# Shaping a minibinder for an ArsR-type protein

The target is an HTH arsR-type domain-containing protein from Spirosoma, and the starting design is a 91-residue minibinder that rests its second and third helices against it.

Target: MEFFDQGEISRLASLMKAVGHPLRVQIVGILAQERLVSIPTLQNHLPSIDQFVLYSNLSFLHEKKILKKHRKGREIYYSLTDNMINDGIALFSLSKLVKPTIHS

Starting binder: NDLEEVEENKEEIKEELEELKKETKDPEAKKFLKKLLSYLRDIVRAVKTIIKTLKGKGLSPKFIRVIMGIFKFAVRLFRRIIRRFRKKMKQ

Structure prediction before any mutation:
């Protein structure tokens, strides 16, 4: 019973923990917009970020199953995983409940 | 503001979980409460980091509203779990 009740909060905590880093929120945001992005293209979006730091954070997100890695010839591309899309759909579904303030 | 709302809700939930942990003698129930506290900590830290990152880049209020919506959903989950925990402890 208690483990079933904590399933949603556990998944949400894991996702938020992985994405709740300045560089990682930007990587996820880029991939949410462009769907499938090469490492050089990611670097162009993040020109001030050291290449090793970028690779390390991409590897971390891949290990946490937030990103998929694709090999297309000699190039490596990244996209969001189906798990991230499903949990991200839940997150974006919550945004449908949050309406703009009319009296802004 | 949004960061203040996050902190207020975090403190309310944390206080309630700490009280439950003090009242509870069952080791498995204490372990569950400690796990909930760690989830709360992780979610709040992440929400604050995301909001600060987005504000530092001058990003749209819509995106911050999405993050606050996610946080409010998390608060509802915690309160539902706490309510169920209290009911089970009375049985």
């Amino acid at each position: 019973m208690e483990f079933f009740d904590q399933g949603e909060i556990s998944r949400l905590a894991s996702l938020m923990k992985a994405v709740g880093h300045p560089l990682r929120v930007q990587i996820v945001g880029i991939l949410a917009q462009e769907r499938l992005v090469s490492i050089p293209t990611l670097q162009n979006h993040l020109p001030s970020i050291d290449q090793f730091v970028l690779y390390s954070n991409l590897s971390f997100l891949h290990e946490k199953k937030i990103l998929k890695k694709h090999r297309k010839g000699r190039e490596i591309y990244y996209s969001l995983t189906d798990n991230m899309i499903n949990d991200g759909i839940a997150l974006f579904s919550l945004s449908k409940l949050v309406k703009p303030t009319i009296h802004s | 503001n949004d960061l203040e709302e996050v902190e207020e809700n975090k403190e309310e939930i944390k206080e309630e979980l700490e009280e439950l942990k003090k009242e509870t003698k069952d080791p498995e129930a204490k372990k569950f409460l400690k796990k909930l506290l760690s989830y709360l900590r992780d979610i709040v830290r992440a929400v604050k980091t995301i909001i600060k990152t987005l504000k530092g880049k001058g990003l749209s209020p819509k995106f911050i509203r999405v993050i606050m919506g996610i946080f409010k959903f998390a608060v509802r989950l915690f309160r539902r779990i706490i309510r169920r925990f209290r009911k089970k402890m009375k049985q």

On binder helix 2, Tyr39 and Ile43 cover target Ile9 and Ala13, Ala46 meets target Met16, and Ile50 and Thr53 reach target Val25. Helix 3 runs from target Val98, past Leu94 and Leu91, to the acidic Glu8 and Asp5. Every structure here is predicted, and every effect reflects a computed assessment of the interface, not a measurement. All edits are to the binder.

## The middle of helix 2 and its neighbours

What happens with Leu36 to Val and Ile43 to Tyr? The design greatly underperforms the start in silico. Leu36 only grazes target Ile9, whereas Ile43 nestles against target Ile9, Leu12 and Ala13. The edited binder has no reliable placement, perhaps because a bulky ring with a polar tip fits this nonpolar patch poorly.

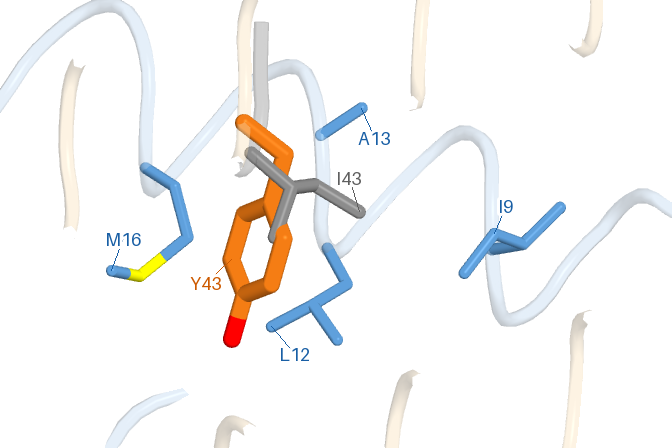
Ile43 to Tyr, overlaid on the earlier pose, with the old side chain gray, the new one orange, and target Ile9, Leu12, Ala13 and Met16 blue. The close-ups each come from a single predicted structure, whose polar contacts are dashed; some don't hold up in repeat predictions, and the text doesn't count them.

What about Phe32 to Pro, Asp42 to Ser and Arg84 to Lys? Predicted stability is about unchanged, and the start remains the running best. The binder shifts: Pro32 replaces packing on target Gln6 with a backbone hydrogen bond, Ser42 loses a faint contact with target Lys17, and Lys84 finds target Phe4. These peripheral positions seem to allow some variation.

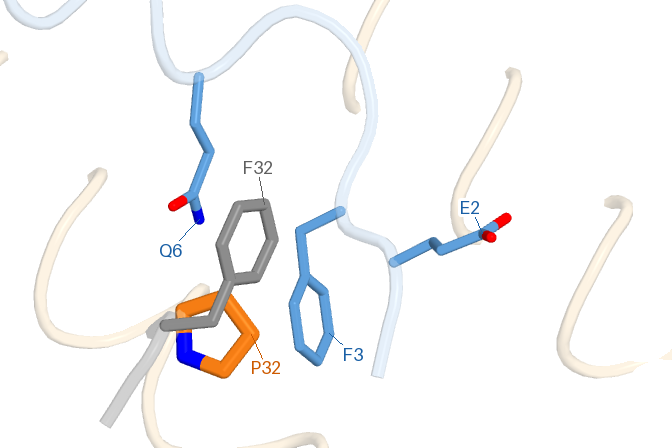
Phe32 to Pro beside target Glu2, Phe3 and Gln6.

How do Ile43 to Phe, Arg65 to Ser and Ala74 to Leu fare? Together they are predicted to destabilize the complex. The binder sits differently, with positions 43 and 74 leaving target Ile9 and Leu12 for Val19, and Ser65 giving up target Val98. The original arrangement may lack room for the larger side chains.

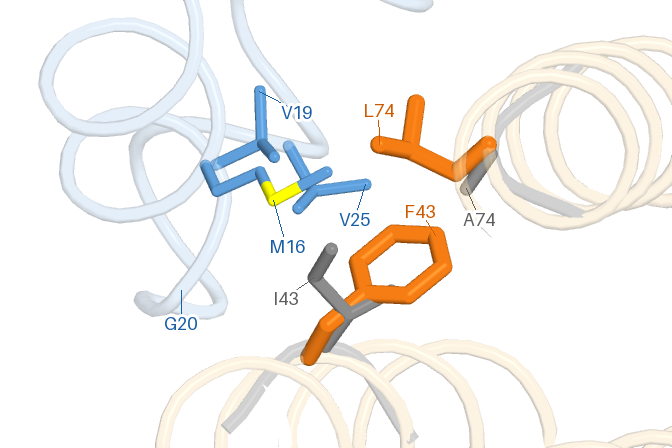
Ile43 to Phe and Ala74 to Leu near target Met16, Val19, Gly20 and Val25, with the old binder overlaid on the new pose.

What follows from Ala46 to Ile, Arg65 to Val and Ile81 to Tyr? This design underperforms the start in silico. Ile46 adds target Lys17 to its Met16 contact, Tyr81 trades target Asp5 for Phe4, and Val65 merely brushes target Ser95. As the binder shifts, Tyr39 loses its hydrogen bond to target Ser10 and Ile43 leaves target Ile9 and Leu12, losses that may outweigh the gains.

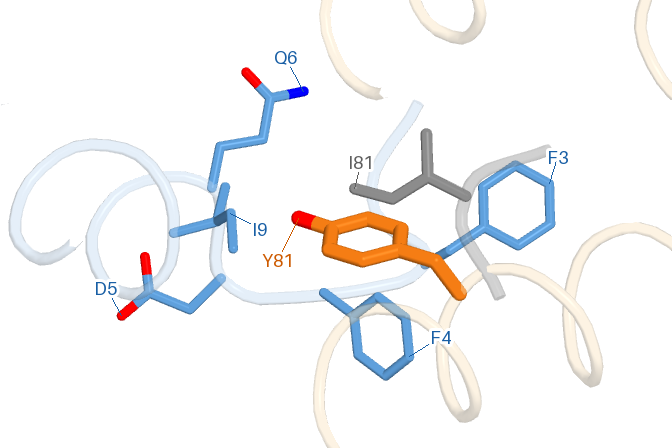
Ile81 to Tyr beside target Phe4, Asp5 and Ile9.

## Across both contact helices

Do Lys35 to Asn, Arg65 to Asp and Leu77 to Ile make a difference? In silico, the design roughly ties with the start and is not kept. Position 35 still skims target Gln6, and Ile77 preserves leucine's packing on target Glu8 and Ile9. Contacts with target Val98 and Leu94 disappear, suggesting that they are dispensable.

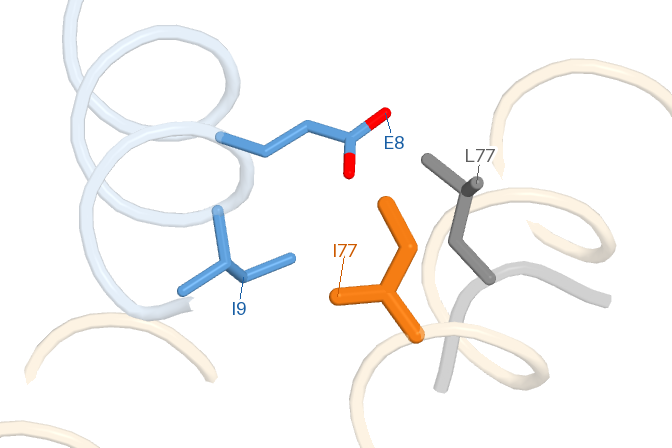
Leu77 to Ile against target Glu8 and Ile9.

What comes of Ala46 to Lys, Ile70 to Phe and Phe78 to Ala? Severe destabilization is predicted, with no dependable binding arrangement. The original residues lie against target Met16, Leu91 with Leu94, and Ile9, respectively. A charge beside methionine, crowding at the leucines or lost cover over isoleucine could each be responsible.

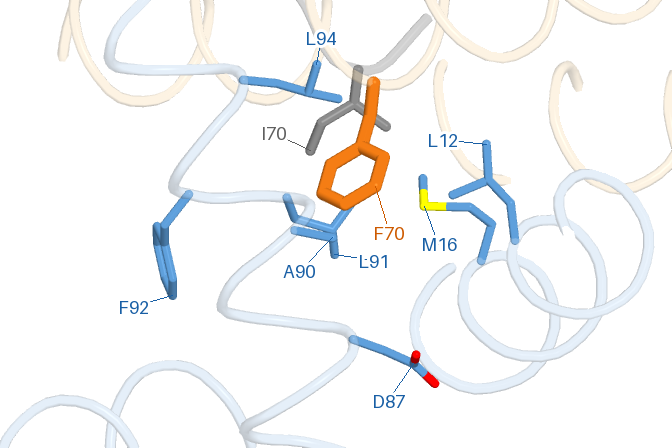
Ile70 to Phe, overlaid on the earlier pose, near target Leu12, Met16, Leu91 and Leu94.

How does the binder take Phe32 to Leu, Ala46 to Met and Arg84 to Glu? It underperforms by a wide margin in silico and cannot be placed with confidence. The edits remove the ring that rests on target Gln6. Methionine may also crowd target Met16, while glutamate could repel target Asp5.

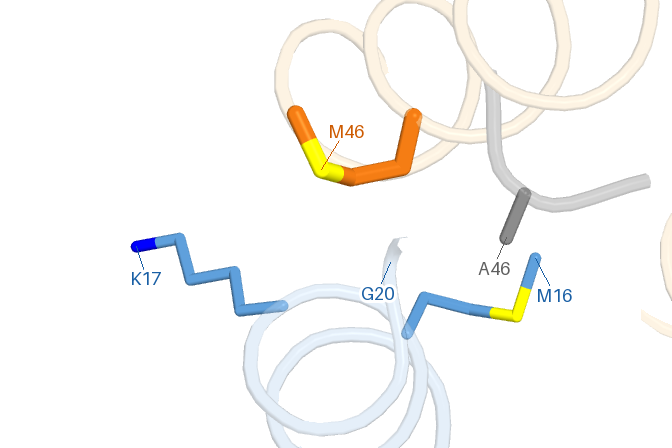
Ala46 to Met beside target Met16, Lys17 and Gly20.

And Tyr39 to Ser, Ile43 to Trp and Arg65 to Trp? These are predicted to destabilize the complex greatly, leaving its geometry uncertain. Serine probably cannot reproduce tyrosine's packing and hydrogen bond around target Ser10. Tryptophan may overfill the space beside target Leu12, and its effect near target Val98 cannot be separated out.

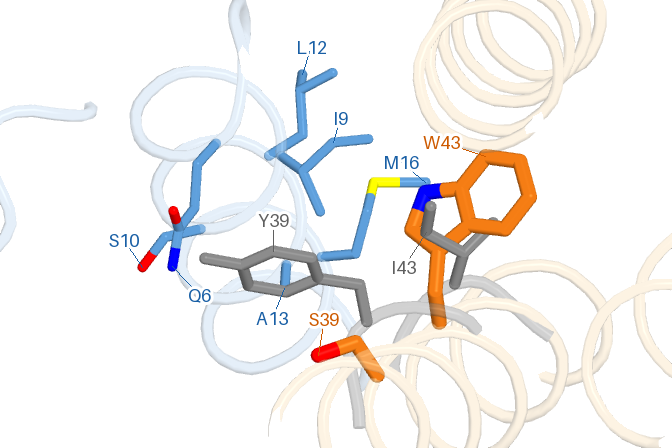
Ile43 to Trp and Tyr39 to Ser near target Ile9, Ser10, Leu12 and Ala13.

What do Lys62 to Arg and Phe73 to Arg bring? The design outperforms the start in silico and becomes the running best, so both edits carry forward. In a shifted pose, position 73 exchanges packing on target Leu94 for a salt bridge to target Glu8, while Arg62 gains only glancing contact with target Leu97 and Lys99. Charge pairing is a plausible cause, though neither edit is tested alone.

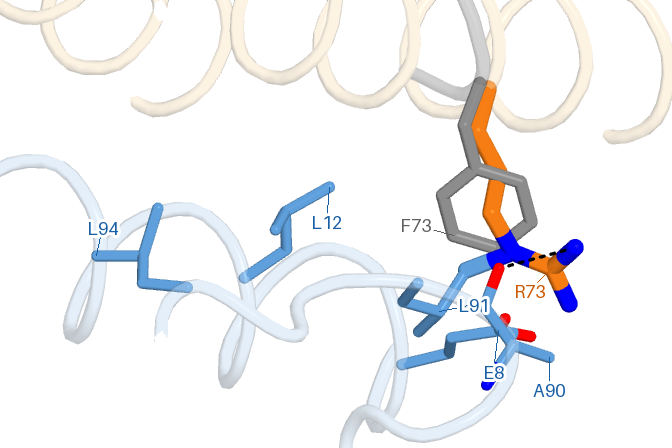
Phe73 to Arg among target Glu8, Leu12, Leu91 and Leu94.

Where do Glu28 to Ile, Ile43 to Trp and Thr53 to Ile lead? They bring a large predicted destabilization relative to the running best, and no trustworthy pose. Beforehand, Glu28 meets target Phe3, Ile43 covers target Ile9 and Ala13, and Thr53 fits against target Pro22, Val25 and Gln26. An aromatic at 43 is again a suspect, although other edits always accompany it.

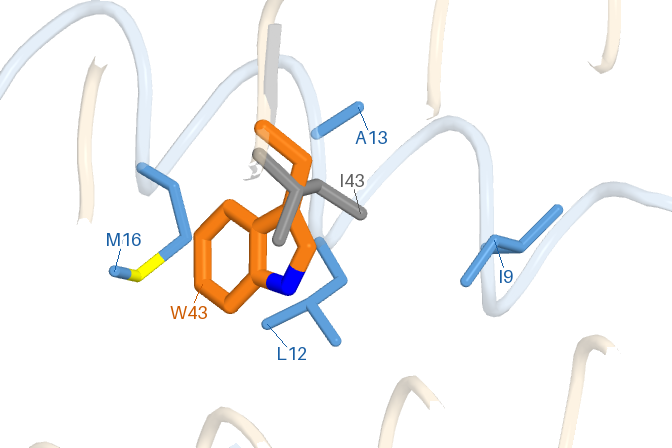
Ile43 to Trp, overlaid on the earlier pose, beside target Ile9, Leu12, Ala13 and Met16.

What is the effect of Ala46 to Gly, Phe63 to Ala and Leu77 to Ile? They are predicted to stabilize the complex, and all join the running best. Gly46 eases off target Met16, which Val47 and Ile50 now cover, and Ile43 regains target Leu12. Position 63 goes from grazing target Leu97 to resting on Phe92, while Ile77 keeps leucine's partners. Smaller side chains may let the helices settle closer.

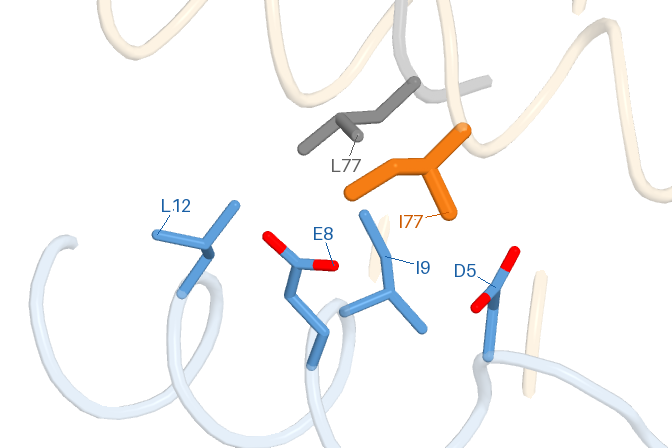
Leu77 to Ile beside target Asp5, Glu8, Ile9 and Leu12.

## The connecting loop and the helix ends

How do Asp42 to Trp and Thr53 to Phe compare? The design heavily underperforms the running best in silico. Trp42 stays on target Lys17, but Phe53 exchanges target Val25 for Gln26. Nearby, Leu54 loses target Val25 and Lys57 loses target Gln26, as though the ring displaces its neighbours.

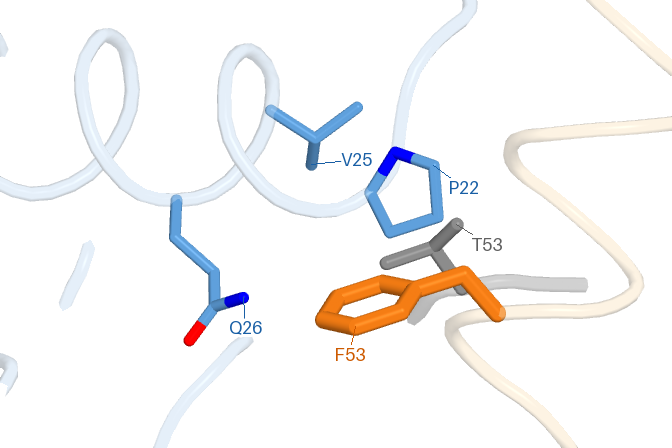
Thr53 to Phe against target Pro22, Val25 and Gln26.

What results from Leu59 to Trp, Ile70 to Met and Arg73 to Leu? The prediction is a less stable complex. Trp59 gives the loop new contacts with target Gly29, Phe92, Leu97 and Val98, and Met70 settles on target Met16 and Leu91. However, Leu73 has no charge to offer target Glu8, which Arg73 just reaches in the running best, and Leu54 loses target Val25. Added contact does not guarantee improvement.

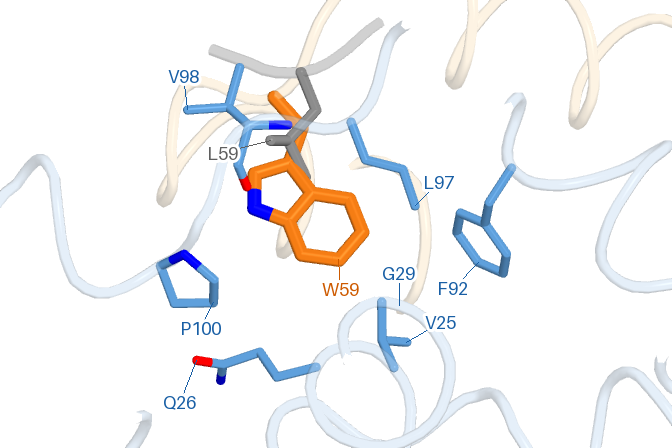
Leu59 to Trp among target Gly29, Phe92, Leu97 and Val98.

What about Leu59 to Ala, Arg65 to Asp and Phe85 to Ile? This design outperforms the running best in silico and replaces it. None of the new side chains holds a steady contact, and position 85 lets go of target Met1, so direct contacts do not explain the gain. It may be indirect: Leu54 picks up target Phe92, and Arg84 leaves target Phe4 for a salt bridge with Asp5.

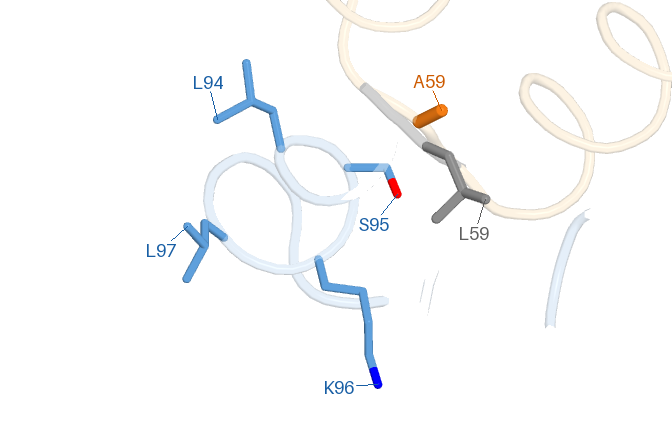
Leu59 to Ala with target Leu94, Ser95, Lys96 and Leu97.

How do Leu54 to Gln, Ala59 to Gly and Ile77 to Leu play out? They are predicted to destabilize the complex sharply. Polar Gln54 retains only a trace of leucine's contact with target Val25 and none with Phe92. The binder shifts, pulling Ile43 off target Ile9 and Ile50 off target Val19 and Gly20. Since Leu77 keeps the same partners, lost packing at 54 or a floppier loop seems the likelier cause.

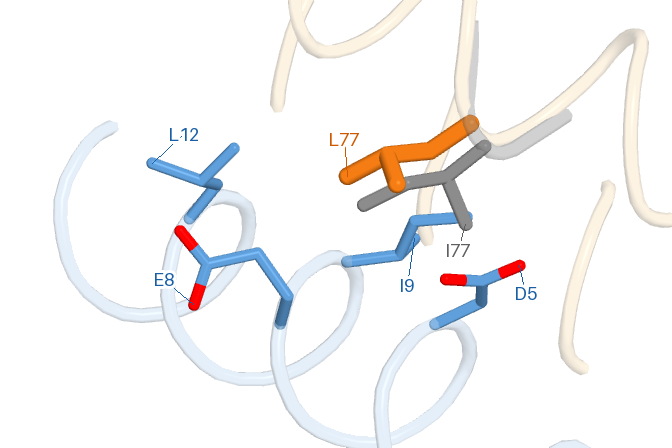
Ile77 to Leu beside target Asp5, Glu8, Ile9 and Leu12.

What happens with Asp42 to Gln, Ala59 to His and Val66 to Tyr? In silico, the design underperforms the running best by far. Gln42 leaves target Lys17 for Ala13, and His59 stays out of steady contact. Tyr66 keeps target Leu91 but trades Gly88 and Phe92 for Ala90. Its bulk may disturb the fit, as Arg73 loses a salt bridge to target Asp87 and Leu54 loses target Val25.

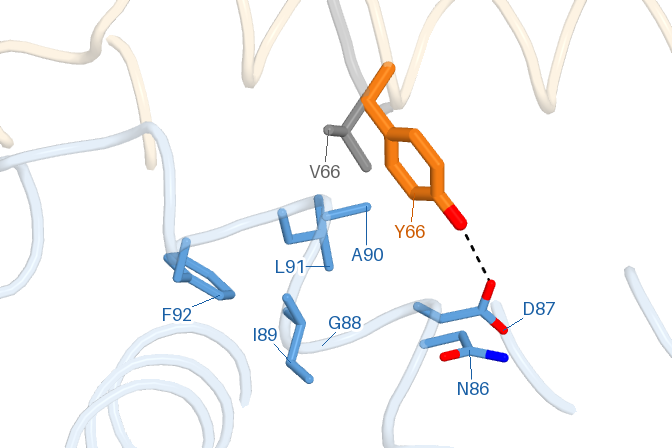
Val66 to Tyr near target Asp87, Gly88, Ala90, Leu91 and Phe92.

## The whole interface

The overall best design carries Ala46 to Gly, Leu59 to Ala, Lys62 to Arg, Phe63 to Ala, Arg65 to Asp, Phe73 to Arg, Leu77 to Ile and Phe85 to Ile. It far outperforms the start in silico, with a confidently predicted interface.

Final binder: NDLEEVEENKEEIKEELEELKKETKDPEAKKFLKKLLSYLRDIVRGVKTIIKTLKGKGASPRAIDVIMGIFKRAVRIFRRIIRRIRKKMKQ

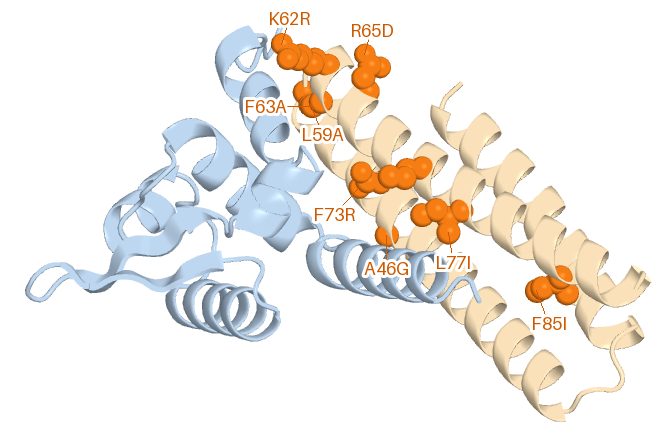
The final complex, with the target pale blue, the binder pale orange and side chains that differ from the start as orange spheres.

Because the edits come in groups, preferences at single positions are inferences. The predictions favor a largely nonpolar stripe along binder helix 2: Tyr39 over target Ile9 and hydrogen-bonded to Ser10, Ile43 against target Leu12 and Ala13, Val47 and Ile50 on target Met16, and Leu54 between target Val25 and Phe92. Helix 3 extends this surface with Val66 on target Leu91 and Phe92, Ile70 on target Met16, and Ile77 and Phe78 on target Ile9.

They also favor small residues at binder positions 46 and 63, a compact Thr53 beside target Pro22, and positive charge facing the target's acids. Arg73 pairs with target Glu8 and Asp87, despite the nearby target Arg11, while Arg80 and Arg84 pair with target Asp5.

The predictions argue against aromatics at binder positions 43, 53 and 66, large side chains at 46, a polar residue at 54, and new contacts gained at the expense of the central packing.